# Shaping a minibinder against FlgN

The target is the flagellar protein FlgN from Betaproteobacteria: MEHANPSQAAPLRDLLQAEYHALCQYVSLSEQENNALAESDPETIAQLANQKQFLLNELTRARSITKYELGEPISAAKLGARLESAGPGTRDLFELIIAKAREAMEINRITSRLIAHQSRRLEQRHAALSGSGLNTPASYGAHGFQQSKFGYGSIGRA

The starting design is a 90-residue minibinder: MSSSEELEELIEEAYEELEEILEDAEDEDEFYRRLFKLLKKIKKKYKKFIKDYHDDHDDDDDSAAIIKKAFYIFVNFVYVAPIVAFPFLV

This is the structural model for those sequences.
């Protein structure tokens, strides 16, 4: 088995590539969601929220695998050495992940503001959520998340 | 203040504190210590918001929509904050 098992250190770069691509998808979905919120497109918002939840679950799993591969907890010096030993471009990839993660945080903050702000407009108008309401910010409808494990089990255990 | 305004304040407070931790922490141990404190604080405030809102409102369509939006916002924060924290190791 030793000959048939190439270095397991190569998985670190592959794990980081997967994280980077998932972060890029998260940002793209969040931008689409913000546009749909601005245009009051409730069906699109619901679809994007489901896609984002799936992607967040994948990111959480990828992060856990990466932390295990790195030997958590890891010092900055040891991390630097591992990135250098993982081959050319791996440190650059990690820096891209940092930048993209910061972008994801900022866009998530904007999305949260949009949702909360439009929820206040809904309260003021006393409009019923029907899934076809054009001004409903999150178009989850009162019913969109009722069947979802998303807001229920995994948050409570973080 | 309305329930939506309370939710907006909770959101802004959470992200402002996360930004401060990202800018101010000098090493990984300080960063994670402050991050876990923040996550506990936000979880506690979120639970209080849901309880207070439920006590003050009957289960109508507007109340259910507000609660579901609060769940979505909370979940986004709880999942995203640890993801952005990982790159801070370098």
């Amino acid at each position: 088995m030793e000959h048939a098992n190439p270095s397991q250190a190569a998985p670190l770069r592959d794990l980081l590539q997967a994280e980077y691509h998932a972060l890029c998808q998260y940002v793209s979905l969040s931008e689409q969601e913000n546009n749909a919120l601005a245009e009051s497109d409730p069906e699109t918002i619901a679809q994007l929220a489901n896609q984002k939840q799936f992607l967040l679950n994948e990111l959480t799993r990828a992060r856990s695998i990466t932390k295990y591969e790195l030997g958590e907890p890891i010092s900055a010096a040891k991390l630097g050495a591992r990135l250098e030993s993982a081959g050319p471009g791996t440190r650059d990839l990690f820096e891209l992940i940092i930048a993209k993660a910061r972008e994801a945080m900022e866009i998530n903050r904007i999305t949260s503001r949009l949702i909360a702000h439009q929820s206040r407009r809904l309260e003021q108008r006393h409009a019923a959520l029907s899934g076809s309401g054009l001004n409903t910010p999150a178009s989850y409808g009162a019913h969109g998340f009722q069947q979802s494990k998303f807001g229920y089990g995994s948050i409570g255990r973080a | 203040m309305s329930s939506s305004e309370e939710l907006e304040e909770l959101i802004e407070e959470a992200y402002e504190e996360l930004e401060e931790i990202l800018e101010d922490a000098e090493d990984e141990d300080e960063f994670y210590r402050r991050l876990f404190k923040l996550l506990k604080k936000i979880k506690k405030k979120y639970k209080k918001f849901i309880k207070d809102y439920h006590d003050d409102h009957d289960d109508d369509d507007d109340s259910a929509a507000i609660i579901k939006k609060a769940f979505y916002i909370f979940v986004n924060f709880v999942y995203v904050a640890p993801i952005v924290a990982f790159p801070f190791l370098v």

The site lies mostly on FlgN's helices, mixing nonpolar residues such as L56, M105 and I115 with charged and polar ones. All structures and outcomes here are computed, and none has been checked by experiment.

Each round mutates the parent, the best design so far. The first parent has no reliably predicted pose. Mutations always refer to the binder.

## Helix 3, helix 1 and the tail

What do I66L and I83V, both in helix 3, do in round 1?

Result: The pair is predicted to be neutral, and the parent stays. Neither design docks convincingly, so there are no contacts to interpret.

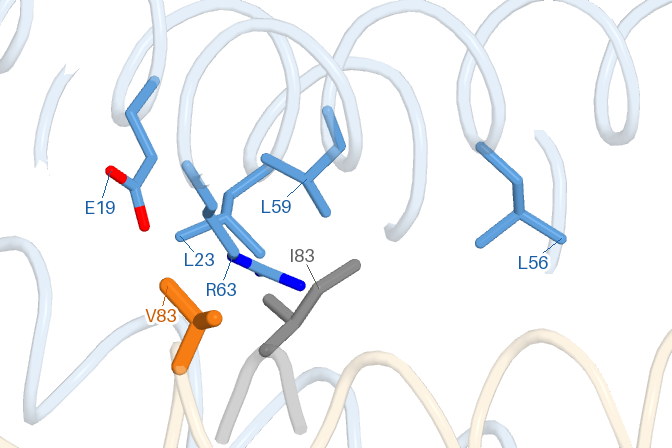
I83V near target L23, L56 and L59, with the old side chain gray, the new one orange and target residues blue. In every panel, a dashed line is a polar contact in that particular model; a bond that most other predictions lack is treated as absent in the text.

How does round 2 fare with S4R and L18I in helix 1, F71I in helix 3 and L89F in the tail?

Result: The variant ranks lower and is dropped. Without a dependable pose, the cause is unclear.

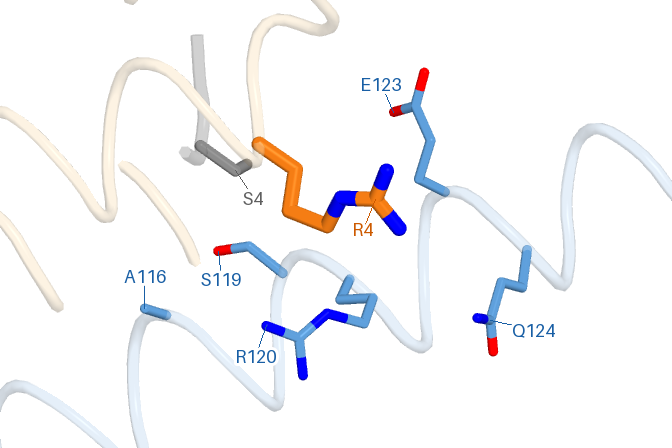
S4R near target S119, R120 and E123.

What about round 3's A64L, A65E and I66V in helix 3, plus L89I in the tail?

Result: The ranking hardly moves, and the parent stays. Adding a charge and reshaping nonpolar side chains leaves the placement uncertain.

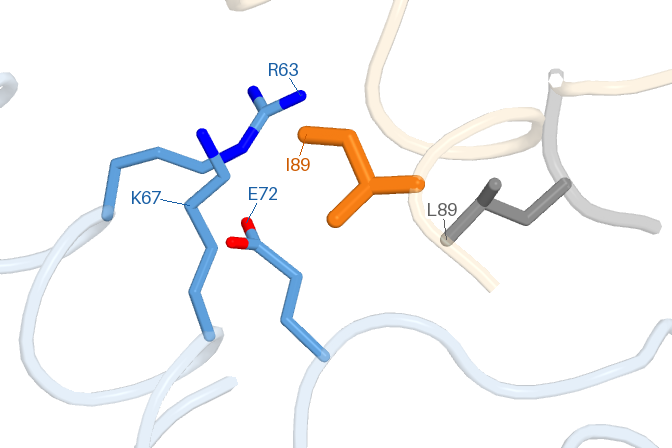
L89I near target R63, K67 and E72, with the old binder overlaid on the new pose.

In round 4, what comes of I73L and V75L, midway along helix 3?

Result: Predicted affinity is about level. These conservative swaps yield no settled pose and are not kept.

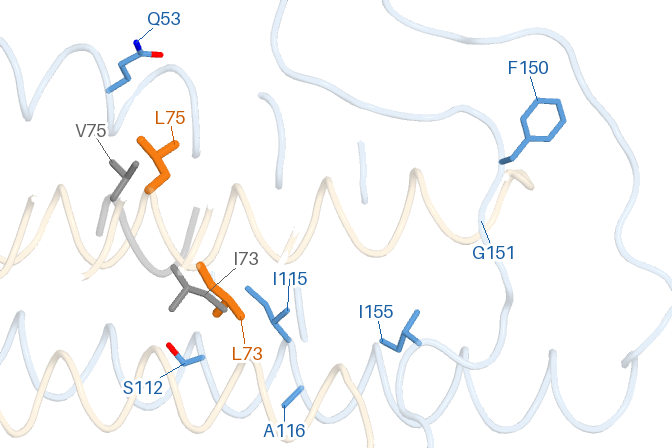
I73L and V75L with target Q53, S112 and I115.

What happens when round 5 pairs E16T in helix 1 with F74L in helix 3?

Result: The predicted effect is neutral, so the parent remains. Removing a charge and an aromatic ring leaves docking unresolved.

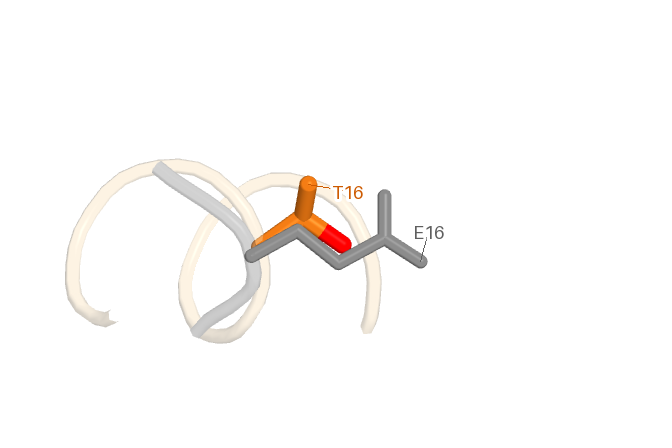
E16T, with the old binder overlaid on the new pose and no target residue close enough to draw.

Does I83A, trimming a side chain late in helix 3, matter in round 6?

Result: It ranks about the same and is set aside, again without trustworthy contacts.

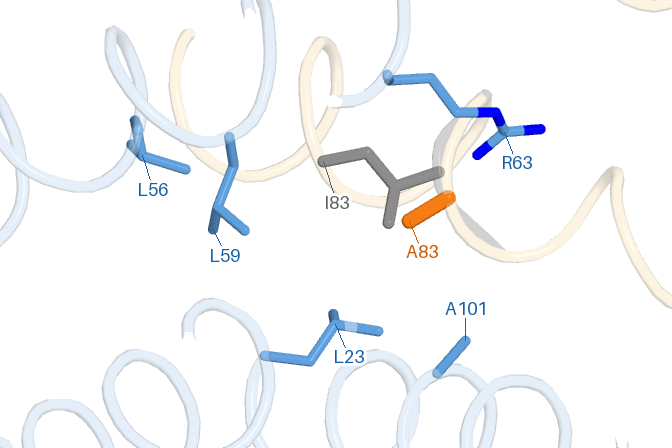
I83A near target L23, L59 and A101.

How do Y72Q and V80L, both in helix 3, play out in round 7?

Result: The design ranks higher and becomes the parent. A credible pose appears, with binder Q72 hydrogen-bonding to target Q53 and binder L80 resting against target A101, A104 and M105. The longer leucine may reach this nonpolar patch better than valine, though neither mutation is tested alone.

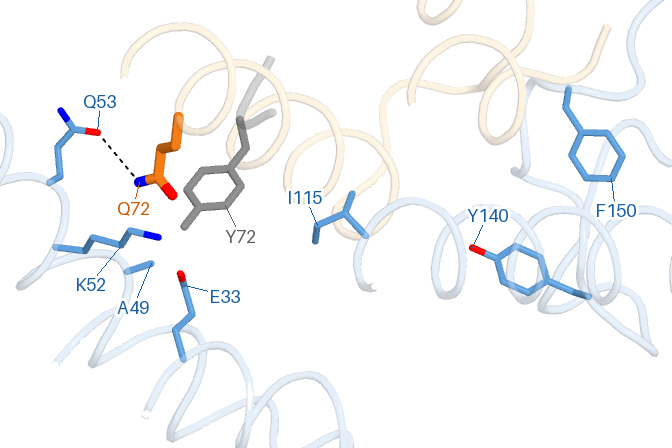
Y72Q near target A49, K52 and Q53.

## The surface from target F94 to S119

What follows from round 8's I73L in helix 3 and F86I in the tail?

Result: Predicted affinity falls, and both are discarded. In the parent, I73 meets target T111, S112 and I115, while F86 lies against target E72, L79, F94 and I98. The variant loses its defined pose, perhaps because shape matters as well as hydrophobicity at one or both spots.

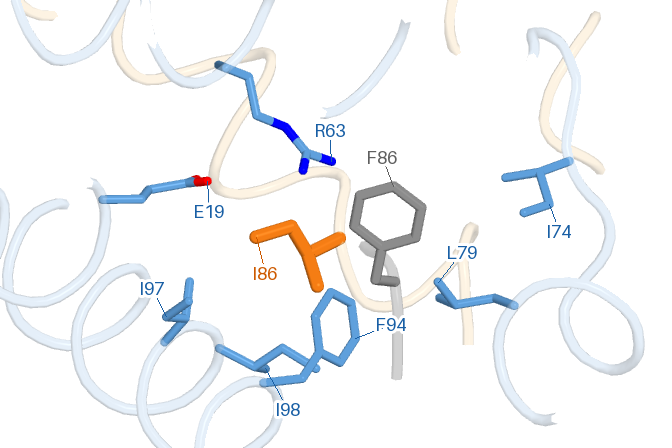
F86I near target L79, F94 and I98.

Where does round 9 land with loop mutation D58E and helix 3's I73M, A81S and V84E?

Result: The set is predicted to be deleterious and is dropped. The pose becomes uncertain. The parent's V84 sits against target A101, R102 and M105, where partly burying a glutamate could be costly, but the other mutations may contribute.

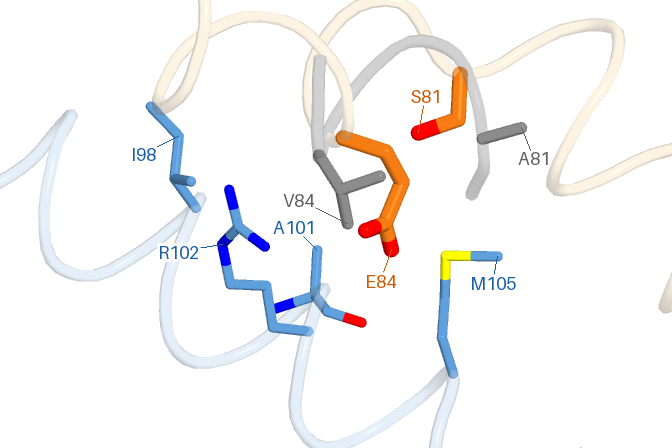
V84E and A81S near target A101, R102 and M105, with the variant overlaid on the earlier pose.

What does I66L, early in helix 3, do by itself in round 10?

Result: The variant is predicted to bind more weakly, so isoleucine stays. The side chain's contact moves from target S119 to Q118, suggesting that isoleucine's branching fits this pose better. Round 1 includes the same swap, but has no established pose to disturb.

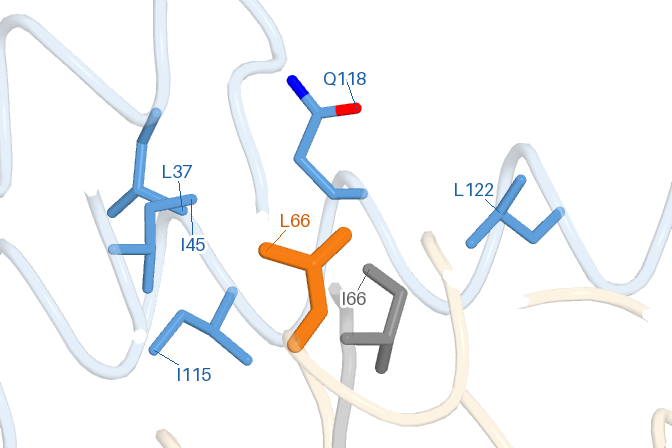
I66L near target I115, Q118 and L122, with the old binder overlaid on the new pose.

## The loops and the edge near target I45

How does round 11 go, with H57P and D60N in the loop before helix 3, A65F within that helix and L89T in the tail?

Result: The predicted effect is positive, and all four carry forward. Binder F65 reaches target I45, whereas alanine has no steady partner; the other new residues make no lasting contact. The pose also shifts, moving binder Y15 from target M105 toward S112. The added nonpolar contact is a plausible cause, but is not isolated.

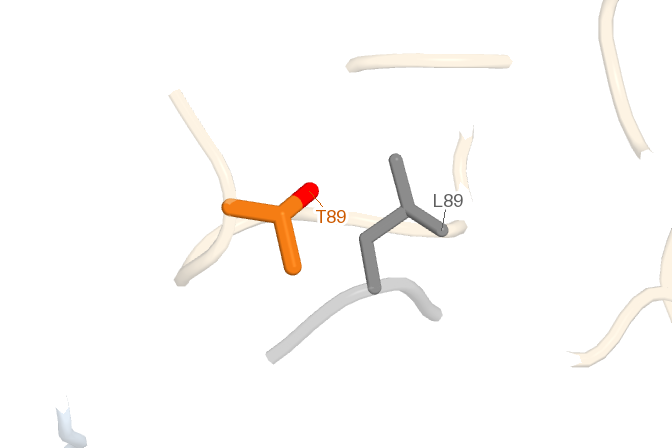
L89T, with the old binder overlaid on the new pose and no target residue within drawing range.

What of round 12, combining S3D and Y15H in helix 1 with Q72P and I83T in helix 3?

Result: Predicted affinity is little changed, and the parent stays. In a shifted pose, binder T83 hydrogen-bonds to target R63, and P72's backbone to target N108. However, position 83 loses target L23 and L59, and binder K69 loses its salt bridge to target E33. Gains and losses may cancel.

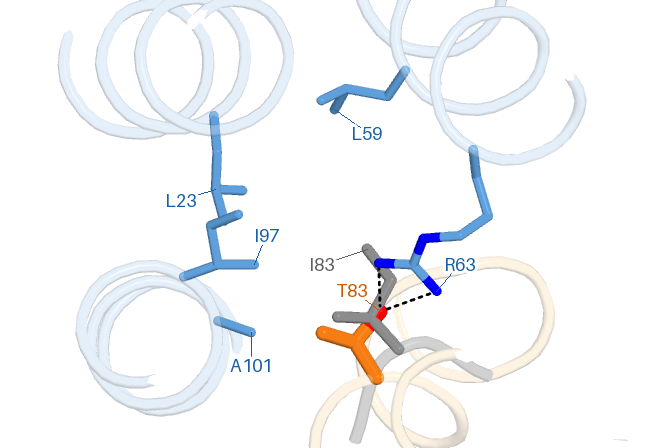
I83T near target L59, R63 and A101.

In round 13, what is the effect of K69V in helix 3?

Result: It ranks lower, so lysine is retained. Valine still touches target I45 and I115 but cannot form lysine's salt bridge with target E33, which points to the value of that charge pair.

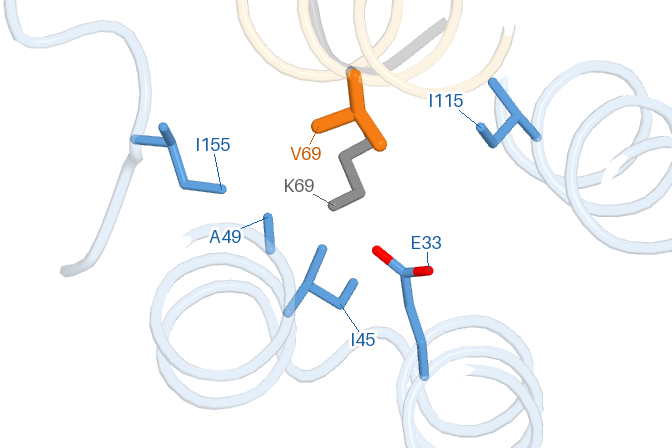
K69V near target E33, I45 and I115.

## Where helices 1 and 3 face the target

What does round 14 bring with S3E and Y15R in helix 1, and A70S and L80F in helix 3?

Result: Predicted affinity falls sharply, and the set is rejected. No reliable pose survives. The parent's L80 nestles among target Y26, L56, A104 and M105, where phenylalanine may be too bulky, although the other three mutations also alter contacting residues.

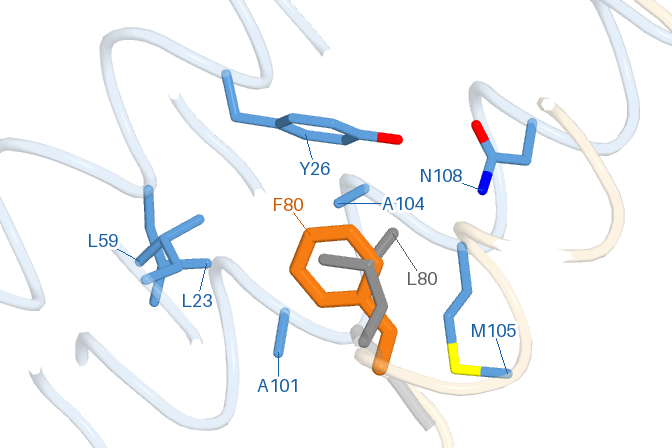
L80F near target Y26, A104 and M105.

How does Y15Q alone, in helix 1, fare in round 15?

Result: This design is predicted to bind more tightly and becomes the parent. Glutamine keeps the hydrogen bond to target S112 while giving up tyrosine's other contacts, including target R109. Binder F77 now meets R109, and binder Y79 hydrogen-bonds to target N57, although contacts from binder A70 and A81 disappear. The slimmer side chain may let helix 3 settle differently.

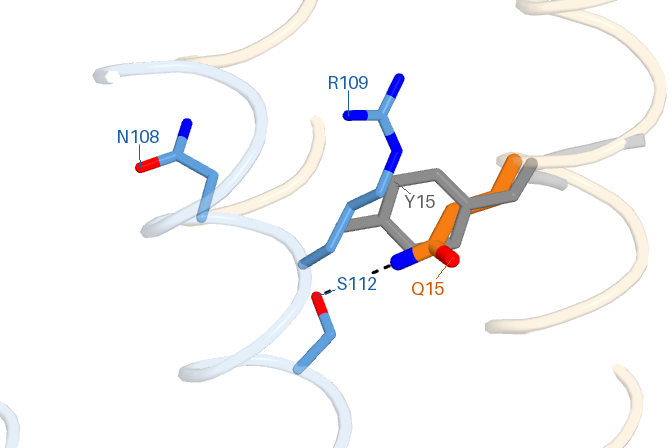
Y15Q near target N108, R109 and S112.

What do D61P and S63L, at the start of helix 3, do in round 16?

Result: The pair is predicted to be beneficial and is kept. Position 61 loses target Y152, while position 63 trades a glancing contact with target L122 for packing against S119. Binder S4 and N60 gain hydrogen bonds to target E123 and L122, respectively. Proline often suits a helix's first turn and leucine adds surface, so either could help.

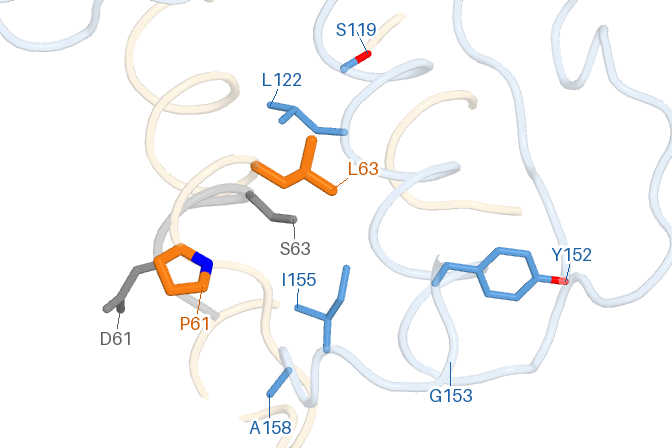
S63L and D61P with target S119, L122 and Y152.

In round 17, what comes of E16D in helix 1 and N76Q in helix 3?

Result: The variant ranks about level with the parent, which stays. Position 16 has no steady partner either way. Binder Q76 keeps asparagine's contacts with target Y26 and L56 and adds a hydrogen bond to K52, possibly offset by binder Y79 losing target T60.

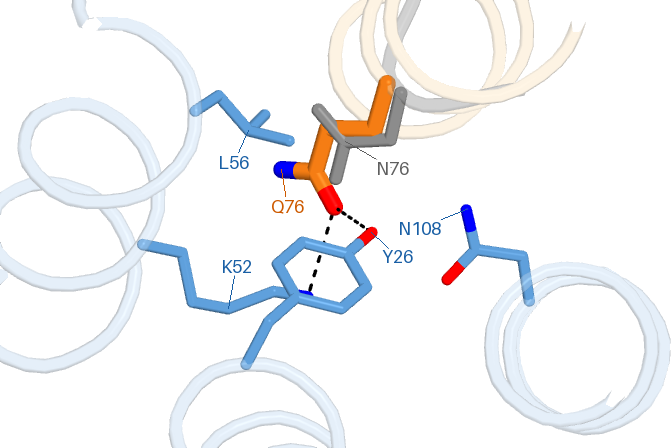
N76Q near target Y26, K52 and L56.

## The whole interface

The best design comes from round 16 and ranks far higher than the start, with a confidently predicted interface. It carries Y15Q, H57P, D60N, D61P, S63L, A65F, Y72Q, V80L and L89T.

Its sequence is: MSSSEELEELIEEAQEELEEILEDAEDEDEFYRRLFKLLKKIKKKYKKFIKDYHDDPDDNPDLAFIIKKAFQIFVNFVYLAPIVAFPFTV

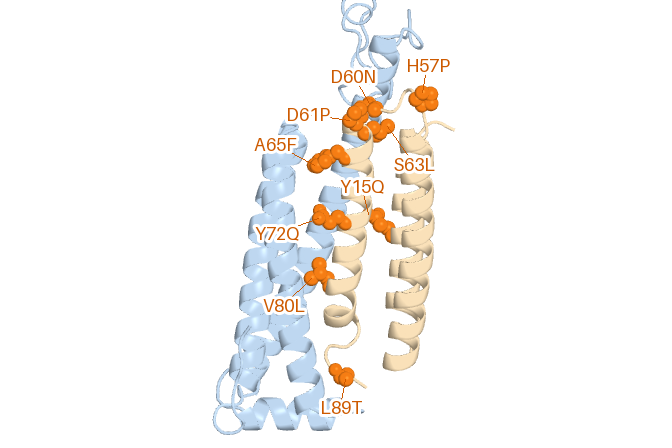
The final complex, with the target pale blue, the binder pale orange and side chains that differ from the start as orange spheres.

The predictions favor a nonpolar stripe along binder helix 3: isoleucine at 66 and 73, phenylalanine at 65 and 77, and L80, I83 and V84 around target A101 and M105. In the tail, P87 and F88 extend it to target F94. Several of these residues are never tested individually.

Polar contacts flank the stripe. The models favor lysine at 69 opposite target E33 and glutamine over tyrosine at 15 opposite target S112. Binder N76 and Y79 supply hydrogen bonds, while binder E8, E19 and E28 pair with target R120, R109 and K67.

The clearest things to avoid in this pose are losing the salt bridge at 69 and placing leucine at 66. More tentatively, since they come from combined mutations, the predictions also disfavor an aromatic ring at 80, a charge at 84 and reshaping positions 73 or 86.